# Designing a minibinder against a Ceratobasidium ABM domain-containing protein

The target is an ABM domain-containing protein from Ceratobasidium sp. AG-Ba.

Target sequence: MDTNLENLKGKIILHGHITAKEGQAERLQGLAKDIHDYALAGNEPGCLAHKLCRNGNDFLVFEEFASVEAVKAHRESPPFQAFLSEIEGGALSTGPPQMAFYEEV

Starting minibinder: SEAEREARRAKRSVERTRRRFRAVLAELKGRGDLTPAQRAKLKRLEGDLAFIEKYPPRALEREGEDQLRALRFAVEFAAKYLGKVRALRASV

Computed backbone of the complex, before any changes:
């Protein structure tokens, strides 16, 4: 749910957290790395920063976007859609990504 | 097995769709009459092709039901983006 996202102005800062099921961390990392690489390769000019981090089965992403529109474009990217599809299968992660959004002050 | 046949069909379908996508992209890249907005859409679709080529091998690394889900997604995704590039061509 990103209803609160629509109320934010200017640059958007977010972090996300997701935990891979046992044995699934490399699979999750590959999918998340595809999102990271796509965003930073010039496909998403509104993606200003993207840090993908891992500790065992736990993943953290820290991201900066120029606008709400840039966040929406990021979520529509092909690798992001692949990631969501594999999460829906139920074998990849212990639960949905947990996201929090902020405007830069 | 039936699962293996479905997987092979899906792989062939993605490969065929990827070739068609690439062909339409090449046609559009050769045009001199695209607007700046159309050029931007074309550039994004080029990035999308890169992913369309990358994901099916990852899908094949899955097993059982996960593999079929991933391959079905790849088929649907490739078809969607072929539709997008054809829509861009039609708008020119």
């Amino acid at each position: 749910m990103d209803t609160n996202l629509e109320n934010l102005k200017g640059k958007i800062i977010l972090h996300g957290h997701i935990t891979a099921k046992e044995g699934q961390a490399e699979r999750l990392q590959g999918l998340a790395k595809d999102i990271h690489d796509y965003a930073l390769a010039g496909n998403e000019p509104g993606c200003l920063a993207h840090k993908l981090c891992r500790n065992g089965n736990d993943f953290l992403v820290f991201e900066e976007f120029a606008s709400v529109e840039a966040v929406k474009a990021h979520r529509e990217s092909p690798p992001f859609q692949a990631f969501l599809s594999e999460i829906e299968g139920g074998a990849l992660s212990t639960g949905p990504p947990q996201m929090a959004f902020y405007e830069e002050v | 097995s039936e699962a293996e046949r479905e997987a092979r069909r899906a792989k062939r379908s993605v490969e065929r769709t990827r070739r068609r996508f690439r062909a339409v992209l090449a046609e559009l890249k050769g045009r001199g009459d695209l607007t700046p907005a159309q050029r931007a859409k074309l550039k994004r679709l080029e990035g999308d092709l890169a992913f369309i080529e990358k994901y099916p091998p990852r899908a094949l690394e899955r097993e059982g039901e996960d593999q079929l889900r991933a391959l079905r997604f790849a088929v649907e995704f490739a078809a969607k983006y072929l539709g997008k590039v054809r829509a861009l061509r039609a708008s020119v």

All structures and binding effects here are computed predictions, which only experiments could confirm.

1. The first mutant is Y81→H, in the binder's third helix, where the tyrosine rests against the target's P78. This variant is predicted to keep about the same affinity. The smaller histidine ring only grazes P78, which suggests that close contact from this position adds little. The starting design remains the parent sequence.

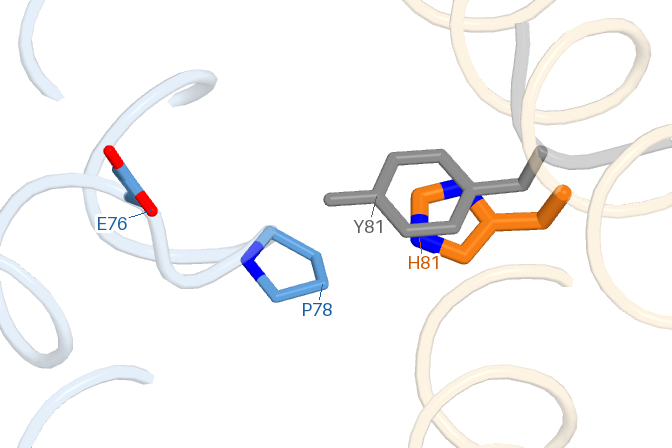
Y81→H near the target's E76 and P78, with the old side chain in gray, the new one in orange and target residues in blue. These views use one predicted model apiece and draw its polar contacts as dashes; some don't hold up in repeat predictions, and the text doesn't count them.

2. R69→F, also in helix 3, replaces an arginine that lies against the target's G89. Following this replacement, predicted binding is sharply reduced. The mutant cannot be placed on the target with confidence, so there are no new contacts to interpret. A rigid aromatic ring may be a poor substitute for a flexible, charged chain here.

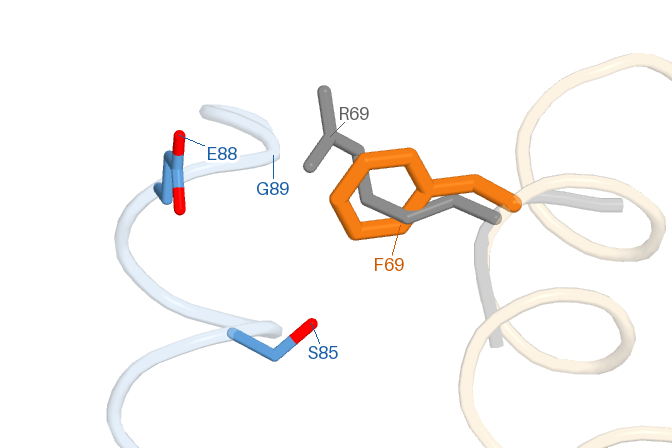
R69→F with the target's S85, E88 and G89.

3. Binder R62, in the loop between helices 2 and 3, forms a salt bridge with the target's E86 and leans on its R27 despite their shared positive charge. R62→E weakens predicted binding. The glutamate finds no lasting partner, not even R27. Binder K54, Y55 and R58 also lose some packing, although R44 gains hydrogen bonds and F77 reaches target Q81. Losing the arginine's contacts apparently costs more than relieving the repulsion saves.

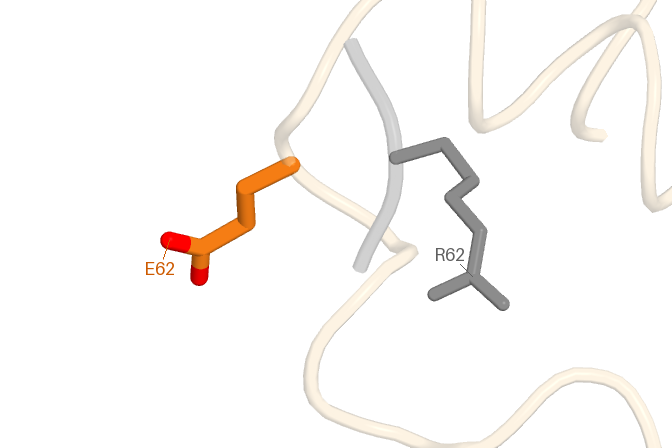
R62→E, with the parent binder laid onto the new pose and no target residue near enough to draw.

4. Next comes F77→L, at a helix 3 position where phenylalanine sits against the target's P78. Modelled binding is enhanced by it. Leucine keeps the proline contact, while binder D48 settles against target Y38 and binder R69 against target E88. Binder D66 also comes near the like-charged E86. A smaller hydrophobic side chain may let the surrounding surfaces fit more closely. This mutant becomes the parent sequence.

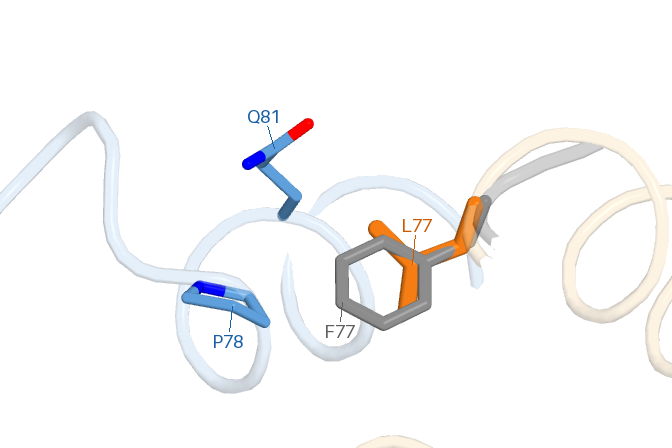
F77→L with the target's P78 and Q81.

5. In the new parent, binder R69 hydrogen-bonds to the backbone of target S85, lies along E88 and G89, and forms a salt bridge with E88. The predicted outcome of R69→A is a large loss of binding. Alanine makes no consistent contact with the target, and binder D48 no longer nestles against target Y38. A methyl group is probably too short to replace anything the arginine supplies.

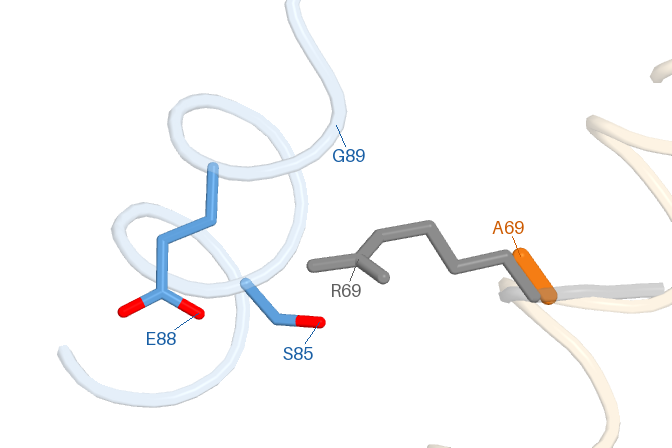
R69→A with the target's S85, E88 and G89.

6. R69→L puts a medium-sized hydrophobic side chain in place of the same arginine, the partner of target S85, E88 and G89. This variant loses predicted affinity. Leucine also fails to engage the target, and the packing between binder D48 and target Y38 again disappears. Its extra carbons seem not to make up for the missing polar contacts.

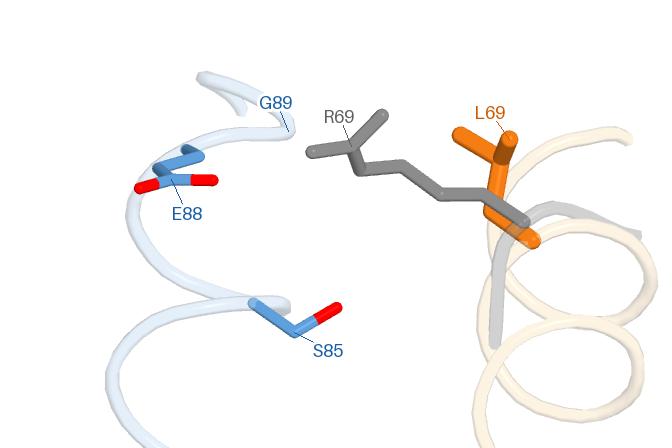
R69→L with the target's S85, E88 and G89.

7. K54→R changes a helix 2 lysine that forms a salt bridge with the target's D34. After this replacement, computed binding is essentially unaltered. Arginine preserves the positive charge but only brushes D34. A close salt bridge may be dispensable here, perhaps because binder R58 can pair with the same aspartate. The parent keeps its lysine.

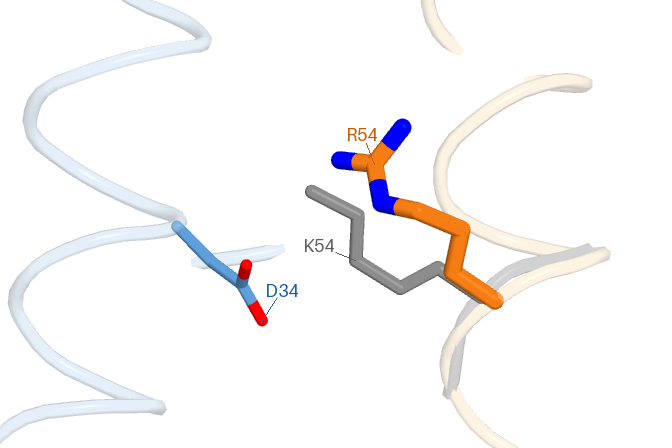
K54→R with the target's D34.

8. Binder K43, also in helix 2, makes only glancing contact with the target loop of A41, G42 and N43. K43→R has no appreciable effect on predicted binding. The arginine just skims G42. Either long, positive side chain seems acceptable at this edge of the interface, and the replacement is not carried forward.

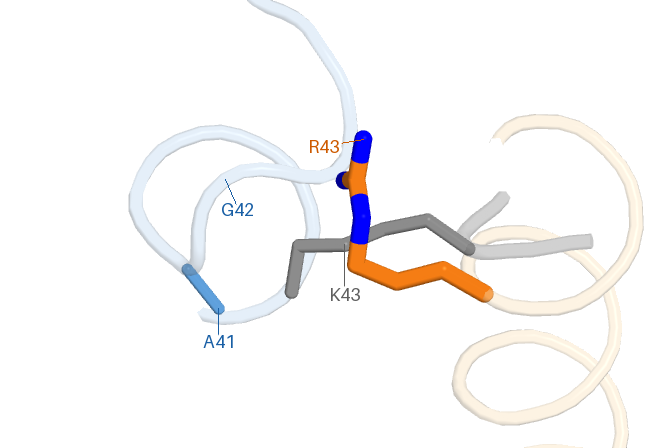
K43→R with the target's A41 and G42.

9. D48→L replaces a helix 2 aspartate that hydrogen-bonds to the target's Y38 and fits against both Y38 and P78. Predicted binding is greatly diminished by it. Leucine still touches both residues but cannot accept a hydrogen bond. Further away, binder R69 loses its hold on target E88, and binder F73 parts from target S85. The bond to the tyrosine probably helps position the binder in a way that hydrophobic contact cannot.

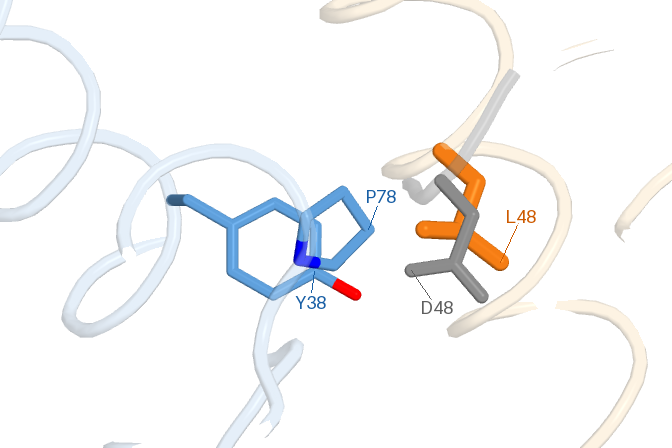
D48→L with the target's Y38 and P78.

10. R62→Q puts a neutral amide in place of the loop arginine that touches target R27 and pairs with E86. The computed result is a loss of binding. Glutamine hardly reaches R27, and the salt bridge is gone. Binder R44 gains contact with target N43, but binder D48 and R69 lose packing against Y38 and E88, respectively. Together with the glutamate mutant, this suggests that arginine's reach or charge is useful even beside another arginine.

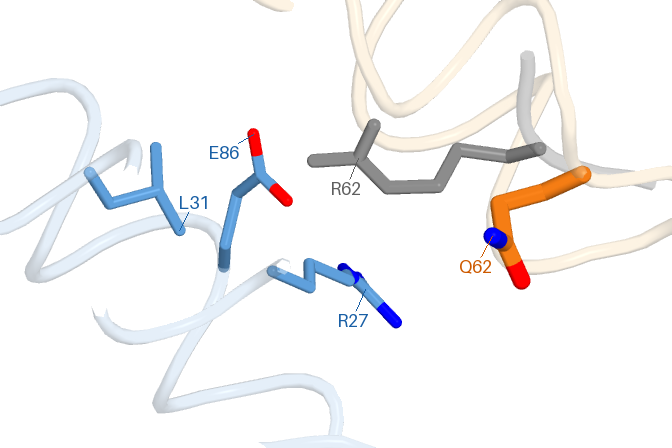
R62→Q with the target's R27, L31 and E86.

11. R69→S tries a small polar residue in place of the arginine that spans target S85, E88 and G89. The serine variant is expected to lose affinity. Its hydroxyl finds no stable partner on the target, while the other contacts hold. Hydrogen-bonding ability is presumably of little use on a side chain too short to cross the gap.

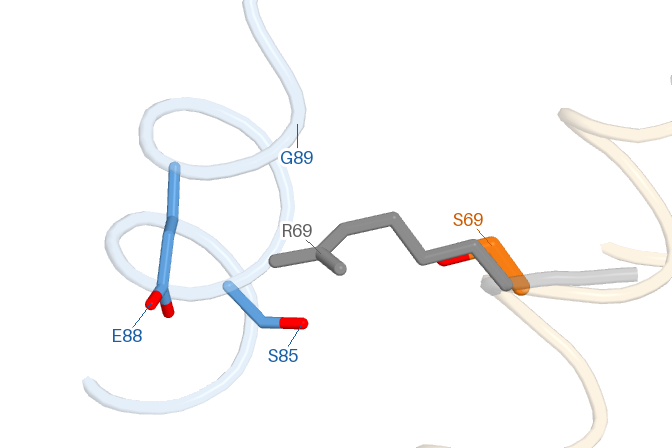
R69→S with the target's S85, E88 and G89.

12. R69→I swaps that arginine, with its bond to the target's S85 backbone and salt bridge to E88, for a β-branched hydrophobic residue. With this replacement, modelled binding is about unchanged. Isoleucine lightly touches S85 and G89, while binder D48 loses its packing against target Y38. The arginine's polar contacts are therefore not indispensable, though the contacts do not explain why isoleucine fares so differently from leucine. The parent retains R69.

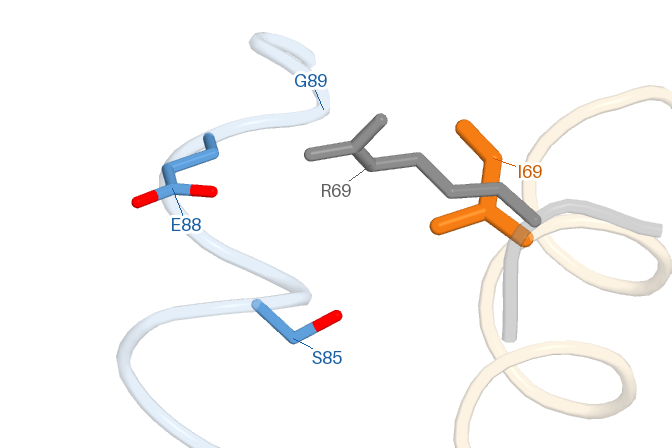
R69→I with the target's S85, E88 and G89.

13. Binder D48 touches target P78 and hydrogen-bonds to Y38, and D48→E lengthens it by one methylene while preserving its charge. The replacement weakens predicted binding. Glutamate stays against P78 but loses Y38 altogether, and binder R69 again lets go of target E88. Both replacements at position 48 give up the same hydrogen bond, so the site appears to need an acceptor at just the right distance.

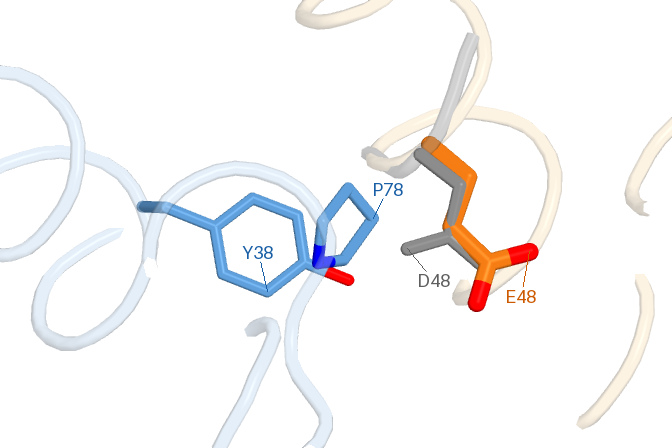
D48→E with the target's Y38 and P78.

14. R44→F alters a helix 2 arginine that hydrogen-bonds to the target's Y38 and to the backbone of its A73. Computed binding is severely diminished, and no reliable bound arrangement emerges. Phenylalanine cannot donate hydrogen bonds, which is a plausible cause, although the bulk of its ring could also contribute.

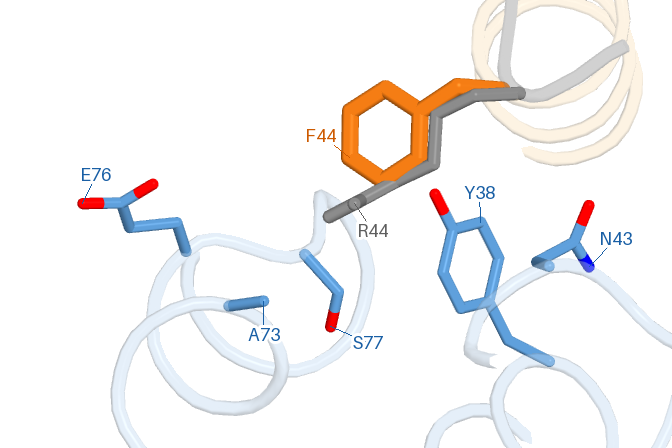
R44→F, with the mutant laid onto the parent's pose beside the target's Y38, N43, A73, E76 and S77.

15. Binder K80, in helix 3, donates a hydrogen bond to the target's Q81. For K80→H, the prediction is a loss in target engagement. Histidine forms no persistent contact across the interface. Shorter, stiffer and mostly uncharged, it probably cannot reach the glutamine as lysine's flexible chain does.

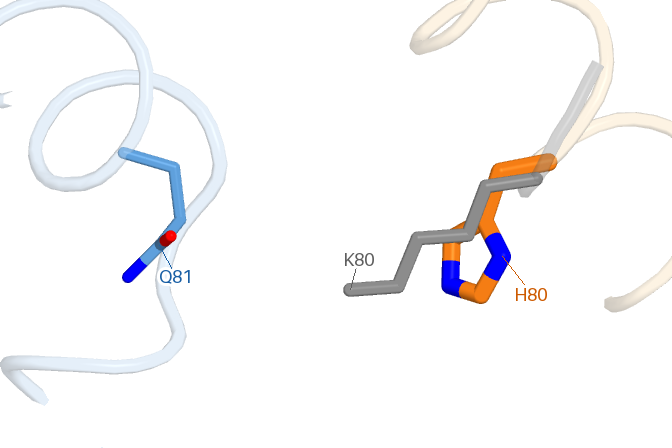
K80→H with the target's Q81.

16. A70→M lengthens a helix 3 alanine that has no regular contact with the target. The methionine variant gains predicted affinity. Its side chain lightly touches target R27 and E86, while binder R62 loses its salt bridge to E86 and binder R69 its packing against E88. Binder D66 also moves away from E86. Methionine may fill unused space, and separating the acidic residues may help, but these contacts only partly explain the gain. This mutant becomes the parent sequence.

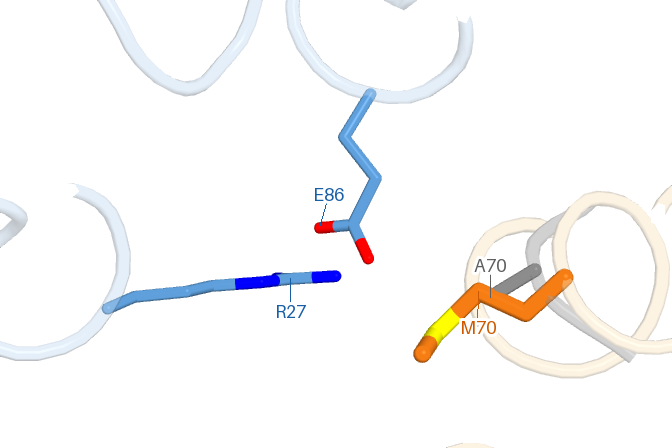
A70→M with the target's R27 and E86.

17. Binder F73, in helix 3, lies across the target's Q81, A82 and S85. Following F73→T, predicted binding is enhanced. Threonine gives up Q81 but stays against A82 and S85, and adds a hydrogen bond to S85. Binder R69 regains its bond to the S85 backbone, and binder M70 now rests firmly on target E86. A small side chain with a hydroxyl seems to suit this partly polar patch, perhaps letting the helices sit closer. The replacement is kept.

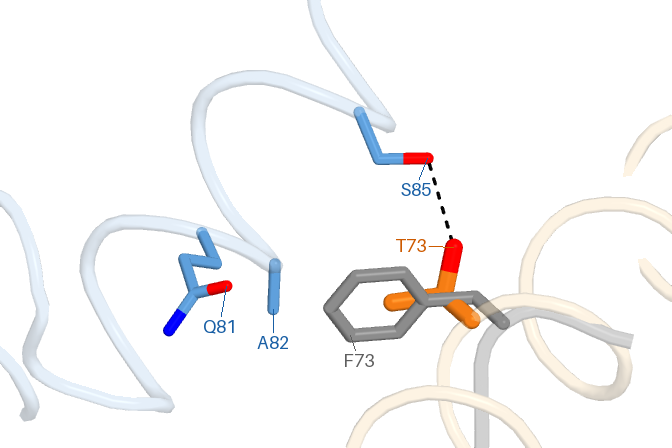
F73→T with the target's Q81, A82 and S85.

The best design overall carries F77→L + A70→M + F73→T, all in helix 3. It is predicted to bind far better than the starting design, and its interface is modelled with confidence.

Final sequence: SEAEREARRAKRSVERTRRRFRAVLAELKGRGDLTPAQRAKLKRLEGDLAFIEKYPPRALEREGEDQLRMLRTAVELAAKYLGKVRALRASV

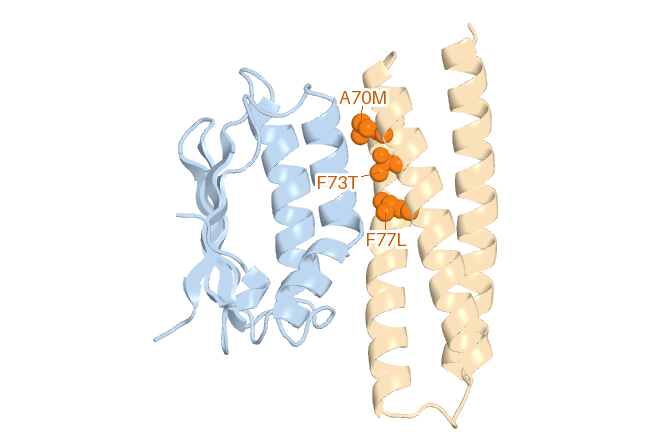
The whole final complex, with the target in pale blue, the binder in pale orange and side chains that differ from the start as orange spheres.

What does this target want from a binder? Around its Y38, the predictions favor precise hydrogen bonding from helix 2. Binder R44 links Y38 to the backbone of target A73, and binder D48 fits between Y38 and P78. Avoid phenylalanine at 44, and leucine or even glutamate at 48.

Along the target helix running from P78 to G89, the predictions favor modest side chains over phenylalanine at two binder positions: leucine at 77, against P78 and Q81, and threonine at 73, bonded to S85. Methionine at 70 adds contact with target E86. Binder F51 covers target D34, P78, P79 and A82, and binder Y55 hydrogen-bonds to E86, but neither is varied here, so their importance is inferred from structure alone. The same goes for the salt bridges from binder R58 to target D34 and binder D66 to target R27.

Around this core, the predictions favor long, positive side chains on the binder. Keep arginine at 62 over glutamate or glutamine, and lysine at 80 over histidine, since K80 reaches target Q81 and, in the final design, E76. At 69, arginine suits the end of the target helix and isoleucine does about as well, while leucine, serine and especially alanine and phenylalanine are best avoided. There is more freedom at binder positions 43 and 54, which accept lysine or arginine, and at 81, where tyrosine and histidine give similar predicted binding.